A helix on a protein's surface poses a mixed chemical problem: greasy side chains, charged groups and backbone atoms lie close together, and a binder has to suit them all at once. The site here is such a helix, with its neighbouring loops, on L-2-amino-thiazoline-4-carboxylic acid hydrolase from an unclassified Treponema. The binder is a nanobody. Nothing here comes from experiment; all structures and effects on binding are computed.

Target sequence: MANIVNVPSIKEEKIDLARMCIEHRATWMALTYEEMEKAGMDAEKITRAAVKRCGNIHGLGIKARCSDPSDVTVFNEVFLFEDGKKNFEINVTDVDKKHLNAEFHYCALVAAWQKLGLSKEKIELFCDIAMDGDRGIAESMGLKFELGDTISHGCATCKLEFRK

Starting nanobody: QVQLVESGGGLVQAGGSLRLSCAASGATISVLDWTWFRQAPGKEREFVAAVLLYGGPKTYLPSVKGRFTISRDNAKNTVYLQMSSLKPEDTAVYYCGGVVINKDNLADIKLYWGQGTQVTVSS

The predicted pose of the binder on its target:
């Protein structure tokens, strides 16, 4: 199994604080998931539903701020604003009115799960569950979402696509 | 049925001030995010200001920053836009938007828009 390489290159106090908050929510997700399993619940189904619903809320907020919600270049400007991109070290690789491709070079969620000592299989699962947030954003925007490579599978970046 | 209703528009001289209000009506609702947009005749719709659920920085169109202030009163489900130092180029129909959640069913969340209120700034 490929080793997870997840090393930040941005070192700024405000980004460190934002990442601390991202790691805190990732820790809550992991612990809540484990408690659901201990209670005999379908933790994956429940967690995916909650994360996607949070994404739907987030996506409606983005849509509300889009000057033209049918134009994916406007979606990009609102969703991946300059300072926010630093949290996950995001590079927009291609964007036009119909699609957005982005690469995430660091994931604070994965960093938290590594620190908790979770198995590689659990980190892979939790990464995919977290993408239900992006699936929820896409749903609220009326876009399709596709996930390519991920850091949790040992790839250099996470590759995300939103398209009409 | 949820409705957003703007008020406070009108005719004002350049350099003057107006305060727009937008109230959300409906049973058992909260508004998460508020936005203001405007549209002048023959122009595309333009973002003006937003205030978010989490109370982070308010955002403004650069040309109105320092002149316009967005605020909210959660107890009244109301958003305000205080406009000062008004210019003729601020003339437009102003619309509020809101991401509204049903407190009895958190899966019931939608984006609503008001019908708009006219602001006319004469020179």

Numbering runs sequentially along each chain and follows no antibody scheme. In the starting model, the binder's CDR3 loop lays Val99, Ile109 and Leu111 along the target's Ile57, Leu60, Lys63 and Ala64. Thr35 in CDR1 forms a hydrogen bond to the backbone of target Ala64, while Ala50 and Leu52 in CDR2 meet target Arg65. The framework residues Phe37, Arg45 and Trp113 cover the target from Ala64 to Ser67.

## Design 1: Lys110

Following the introduction of glutamine in place of Lys110, the complex shows essentially unchanged predicted binding. Either side chain only grazes target Leu60, which suggests that this CDR3 position contributes little. The starting nanobody remains the best design so far.

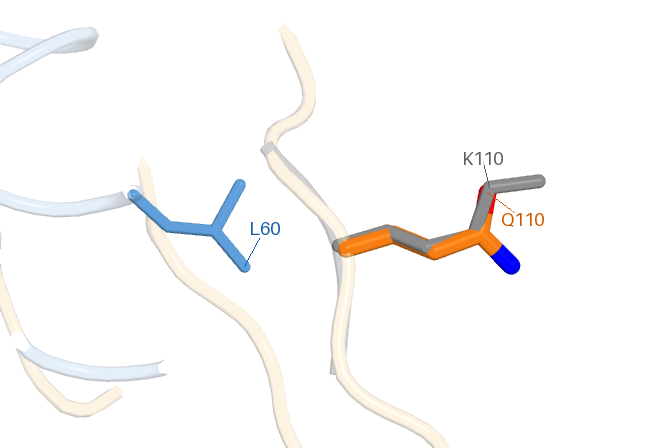
Glutamine (orange) in place of Lys110 (gray), with target Leu60 (blue). The close-ups each come from a single predicted structure, whose polar contacts are dashed; only those that persist from model to model count as bonds in the text.

## Design 2: Asp33

The binder bearing serine in place of Asp33 is predicted to stick to the target worse than the best design so far. In CDR1, the aspartate brushes target Gly61, whereas serine makes no lasting contact. So faint a contact hardly explains the result, and the loss of negative charge may also matter. Asp33 stays.

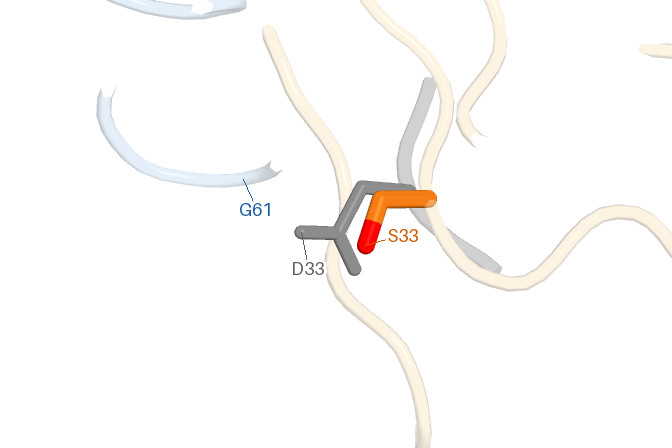
Serine in place of Asp33, with target Gly61.

## Design 3: Pro57

If arginine is introduced in place of Pro57, the computed verdict for binding is improvement. The CDR2 proline has no stable contact with the target, but arginine reaches Phe81 in a target loop. Its long side chain can lie against an aromatic ring, though removing proline's constraint on the backbone could also be the cause. The edit is carried forward.

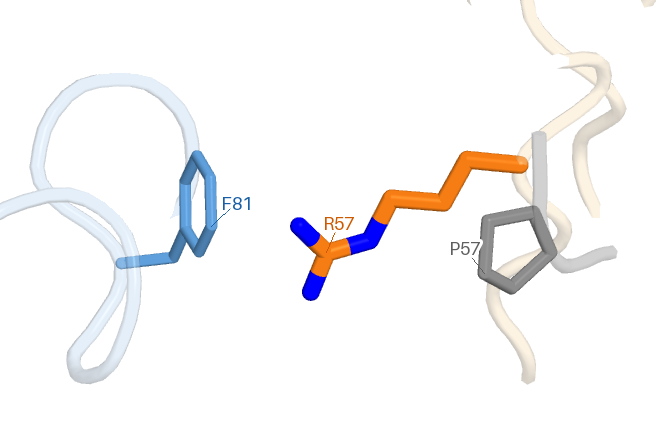
Arginine in place of Pro57, with target Phe81.

## Design 4: Tyr54

With leucine in place of Tyr54, affinity is estimated to be close to that of the best design so far. The CDR2 tyrosine only skims target Cys54, and leucine gives up even that. There appears to be little to lose in such a marginal contact, and Tyr54 is retained.

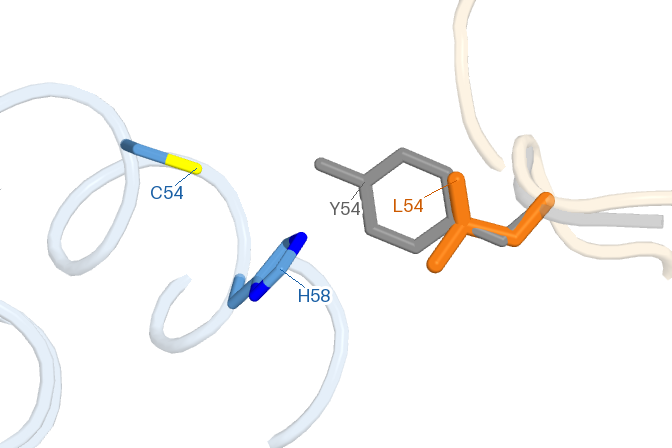
Leucine in place of Tyr54, with target Cys54 and His58.

## Design 5: Ala50 and Val99

Following two edits, arginine in place of Ala50 and isoleucine in place of Val99, the complex shows greatly impaired predicted binding. Beforehand, Ala50 sits against target Arg65 and Val99 against target Leu60. Afterwards, the binder cannot be placed reliably, so there are no new contacts to interpret. A bulky positive side chain facing Arg65 is a plausible problem, but the two effects cannot be separated. Neither edit is kept.

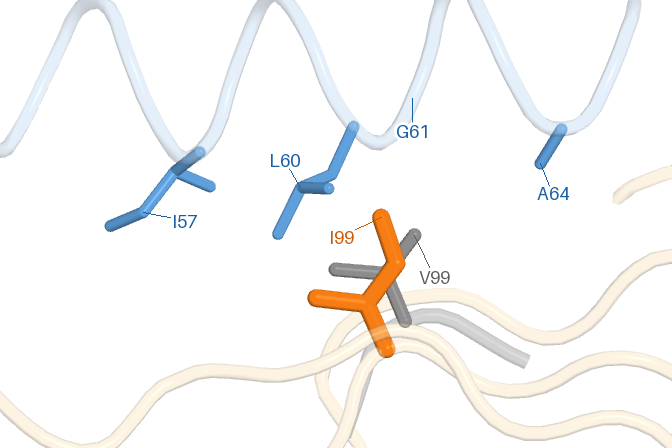
Isoleucine in place of Val99, with target Ile57, Leu60, Gly61 and Ala64.

## Design 6: Leu52

The binder bearing glutamate in place of Leu52 is expected to stick about as well as the best design so far. Both side chains rest against target Arg65. Elsewhere, binder Asp33 gains a salt bridge to that arginine, while Thr35 loses its hydrogen bond to target Ala64. The gain and loss may cancel, and the edit is not adopted.

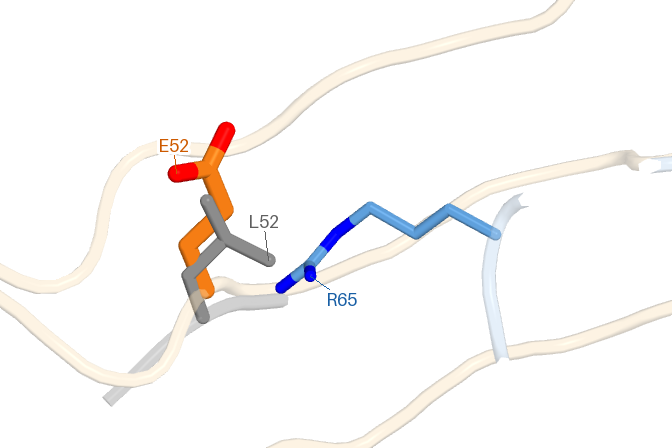
Glutamate in place of Leu52, with target Arg65.

## Design 7: Arg57

If methionine is introduced in place of Arg57, the predicted verdict is no real change. Methionine does not maintain the contact with target Phe81, so that contact seems dispensable. The earlier gain at this position may therefore owe more to removing proline than to adding arginine. Arg57 stays.

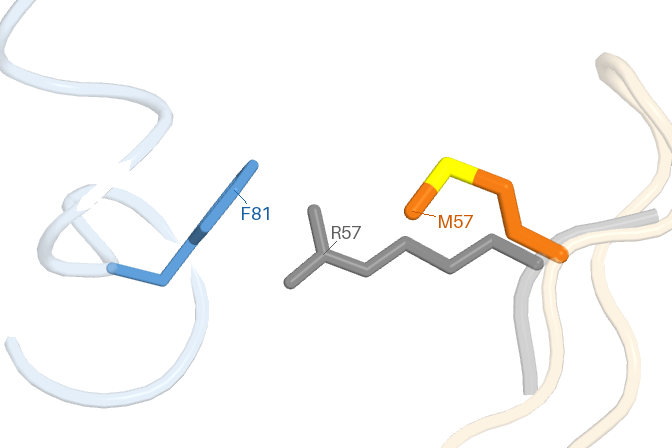
Methionine in place of Arg57, with target Phe81.

## Design 8: Ala50

With tryptophan in place of Ala50, affinity is estimated to be lower than that of the best design so far. Tryptophan still meets target Arg65, but binder Leu52 no longer does. The large ring probably crowds a space that suits alanine's methyl group, displacing a neighbour's contact. Ala50 is retained.

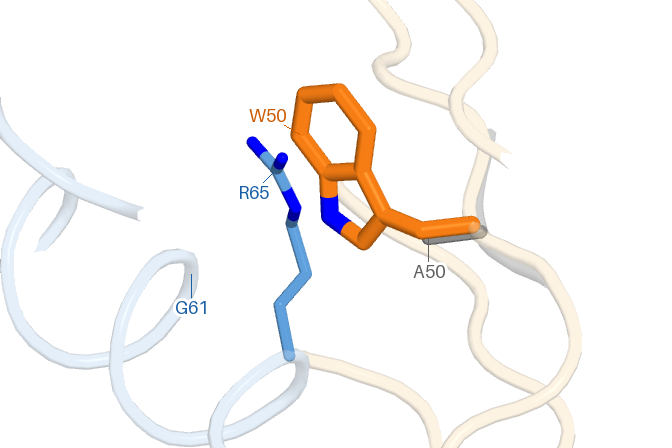
Tryptophan in place of Ala50, with target Gly61 and Arg65.

## Design 9: Leu111

Following the introduction of tyrosine in place of Leu111, the modelled complex shows severely impaired binding. Tyrosine touches target Ala64 as leucine does, yet the hydrogen bond from binder Thr35 to that residue's backbone disappears. A longer, rigid side chain may prevent the close approach that this bond needs. The edit is dropped.

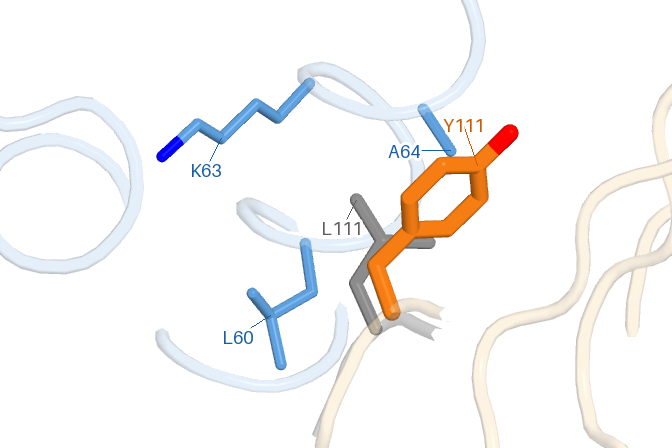
Tyrosine in place of Leu111, with target Leu60, Lys63 and Ala64.

## Design 10: Val99 and Ile109

The binder bearing alanine in place of Val99 and threonine in place of Ile109 is predicted to stick far worse than the best design so far. Both smaller residues still reach target Leu60, but position 109 loses target Ile57. Together they probably leave this greasy patch poorly covered, and a new salt bridge from binder Asp33 to target Arg65 does not compensate. Both edits are discarded.

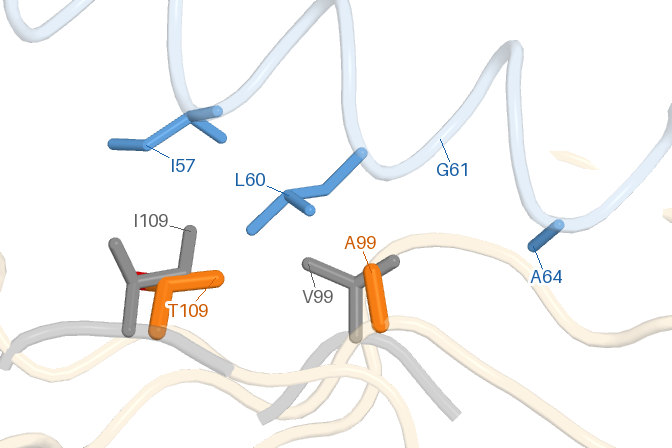
Alanine in place of Val99 and threonine in place of Ile109, with target Ile57, Leu60, Gly61 and Ala64.

## Design 11: Asp33 and Arg57

If tyrosine is introduced in place of Asp33, along with serine in place of Arg57, the computed verdict is severe impairment. Tyrosine keeps the aspartate's contact with target Gly61, while serine loses target Phe81. The binder also shifts on the target, and its Leu52 parts from target Arg65. Since the Phe81 contact seems dispensable, bulk at position 33 is a reasonable suspect, although this pair cannot establish that. Neither edit is kept.

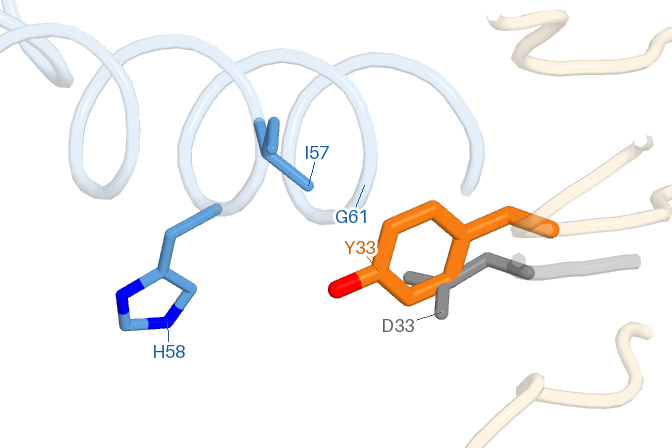
Tyrosine in place of Asp33, with target Ile57, His58 and Gly61.

## Design 12: Thr35 and Leu111

With methionine in place of Thr35 and tyrosine in place of Leu111, affinity is estimated to be far below that of the best design so far. Both original residues contact target Ala64, and the edited binder finds no trustworthy placement. Methionine lacks threonine's hydrogen-bonding hydroxyl, but Tyr111 is already very costly alone, so the methionine's own effect is unknown. Both edits are dropped.

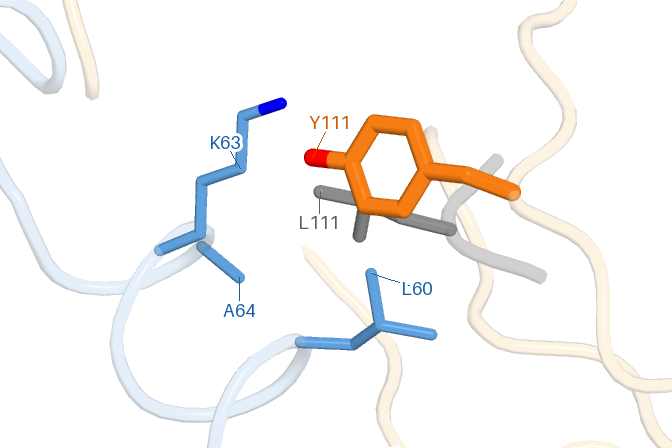
Tyrosine in place of Leu111, with target Leu60, Lys63 and Ala64.

## Design 13: Leu53 and Tyr54

Following the introduction of phenylalanine in place of both Leu53 and Tyr54, the complex shows improved predicted binding. Binder position 53, previously without a steady partner, now lies against target Ile57. Position 54 exchanges its glancing touch on target Cys54 for firmer contact with His58. The two rings seem to extend CDR2's nonpolar cover along the helix, though neither can be credited alone. Both are carried forward with Arg57.

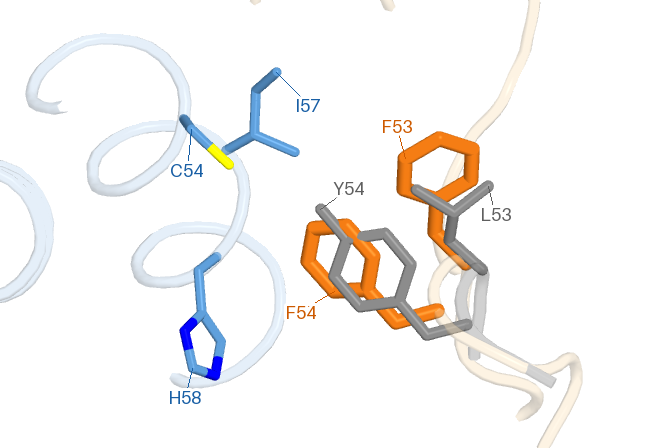
Phenylalanine in place of both Leu53 and Tyr54, with target Cys54, Ile57 and His58.

## Design 14: Val99

The binder bearing serine in place of Val99 is expected to stick worse than the best design so far. Valine fits against target Leu60, which serine scarcely reaches. A small polar group is probably a poor partner for that leucine, and a contact gained between binder Trp113 and target Ala64 does not make up the difference. Val99 stays.

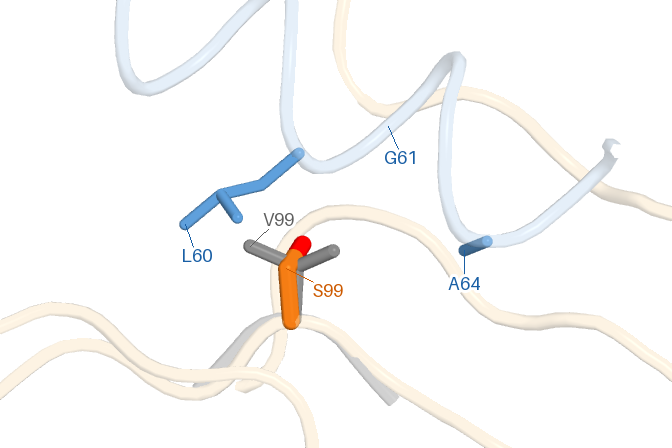
Serine in place of Val99, with target Leu60, Gly61 and Ala64.

## Design 15: Leu32

If isoleucine is introduced in place of Leu32, the predicted verdict for binding is impairment. This CDR1 leucine nestles against target Ile57, whereas isoleucine only brushes it. Binder Asp33 also loses target Gly61, and binder Phe53 loses target Ile57. The two isomers are equal in size, so branching nearer the backbone probably disturbs the local fit. Leu32 is retained.

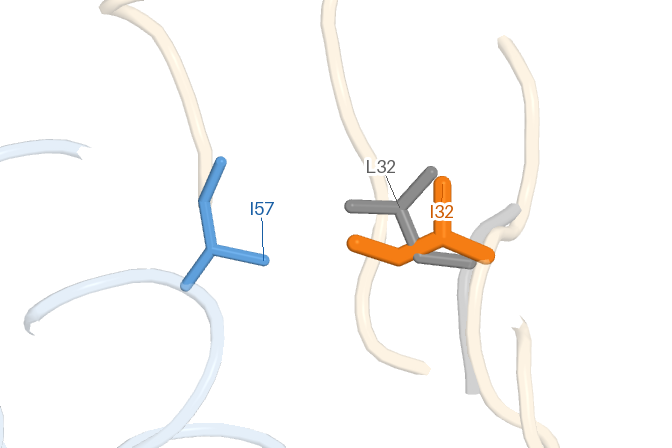
Isoleucine in place of Leu32, with target Ile57.

## Design 16: Phe54 and Leu111

With leucine in place of Phe54 and tyrosine in place of Leu111, affinity is estimated to be much lower than that of the best design so far. Position 54 loses target His58, and position 111 keeps target Ala64 but loses Lys63. The binder's Thr35 hydrogen bond goes too, as does the contact of its Phe53 with target Ile57. The broken bond echoes Tyr111 alone, which could account for much of the decline. Neither edit is kept.

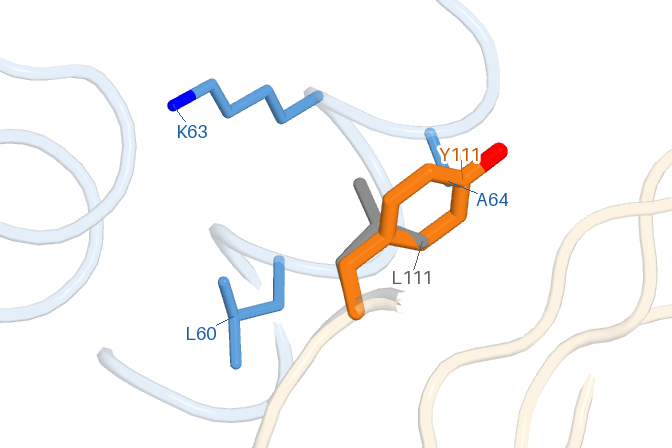
Tyrosine in place of Leu111, with target Leu60, Lys63 and Ala64.

## Design 17: Asp33

Following the introduction of proline in place of Asp33, the modelled complex shows greatly impaired binding. Both residues sit against target Gly61, so the contacts do not explain the result. Proline removes a negative charge and restricts the CDR1 backbone, and either could matter. Asp33 stays.

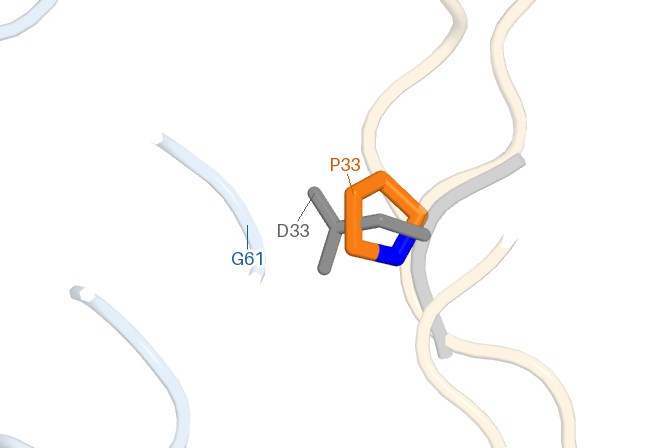
Proline in place of Asp33, with target Gly61.

## Design 18: Leu52

The binder bearing glutamate in place of Leu52, now alongside Phe53 and Phe54, is predicted to stick better than the best design so far. Glutamate keeps the contact with target Arg65 and adds a salt bridge to it, as does binder Asp33. Binder Phe54 also reaches target Ile57. These gains apparently outweigh the approach of binder Arg57 to the similarly charged Arg65.

In design 6, the same glutamate makes no salt bridge of its own, and the Thr35 hydrogen bond is lost. Here that bond survives, which suggests that the neighbouring phenylalanines help seat the loop differently. The edit is kept.

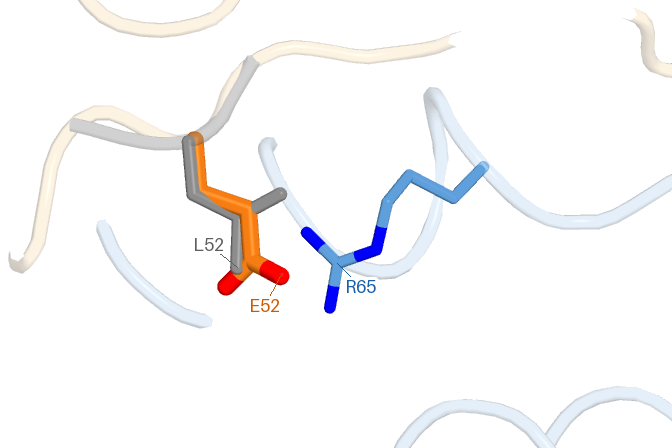
Glutamate in place of Leu52, with target Arg65.

## What this target wants

The best design overall is design 18, with glutamate in place of Leu52, phenylalanine in place of both Leu53 and Tyr54, and arginine in place of Pro57. It is predicted to bind far better than the starting nanobody, and its interface is modelled with confidence.

Final sequence: QVQLVESGGGLVQAGGSLRLSCAASGATISVLDWTWFRQAPGKEREFVAAVEFFGGRKTYLPSVKGRFTISRDNAKNTVYLQMSSLKPEDTAVYYCGGVVINKDNLADIKLYWGQGTQVTVSS

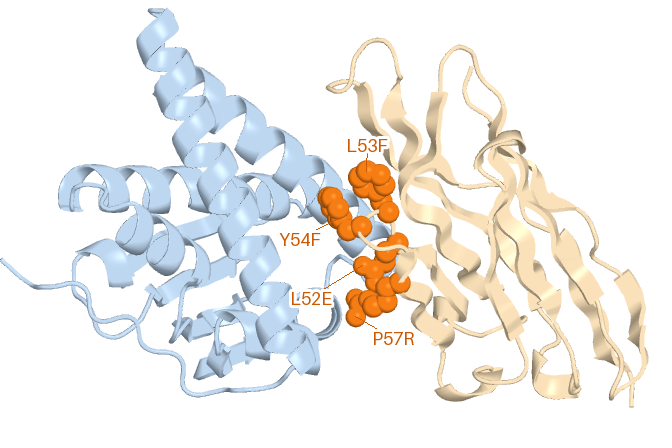
The whole final complex, with the target pale blue, the binder pale orange and the side chains that differ from the start as orange spheres.

The predictions favor close-fitting nonpolar cover for target Ile57, His58 and Leu60, supplied by the binder's aliphatic Leu32, Val99 and Ile109 and its aromatic pair at positions 53 and 54. At target Ala64, they favor binder Leu111 together with the hydrogen bond from Thr35. Around target Arg65, they favor a small residue at binder position 50, aspartate at 33 and, once the phenylalanines are present, glutamate at 52. Binder position 57 accepts arginine or methionine, and position 110 lysine or glutamine.

The same predictions argue against bulky rings at binder positions 50 and 111, smaller or polar side chains over target Leu60, isoleucine at binder position 32, proline at 57, and giving up Asp33.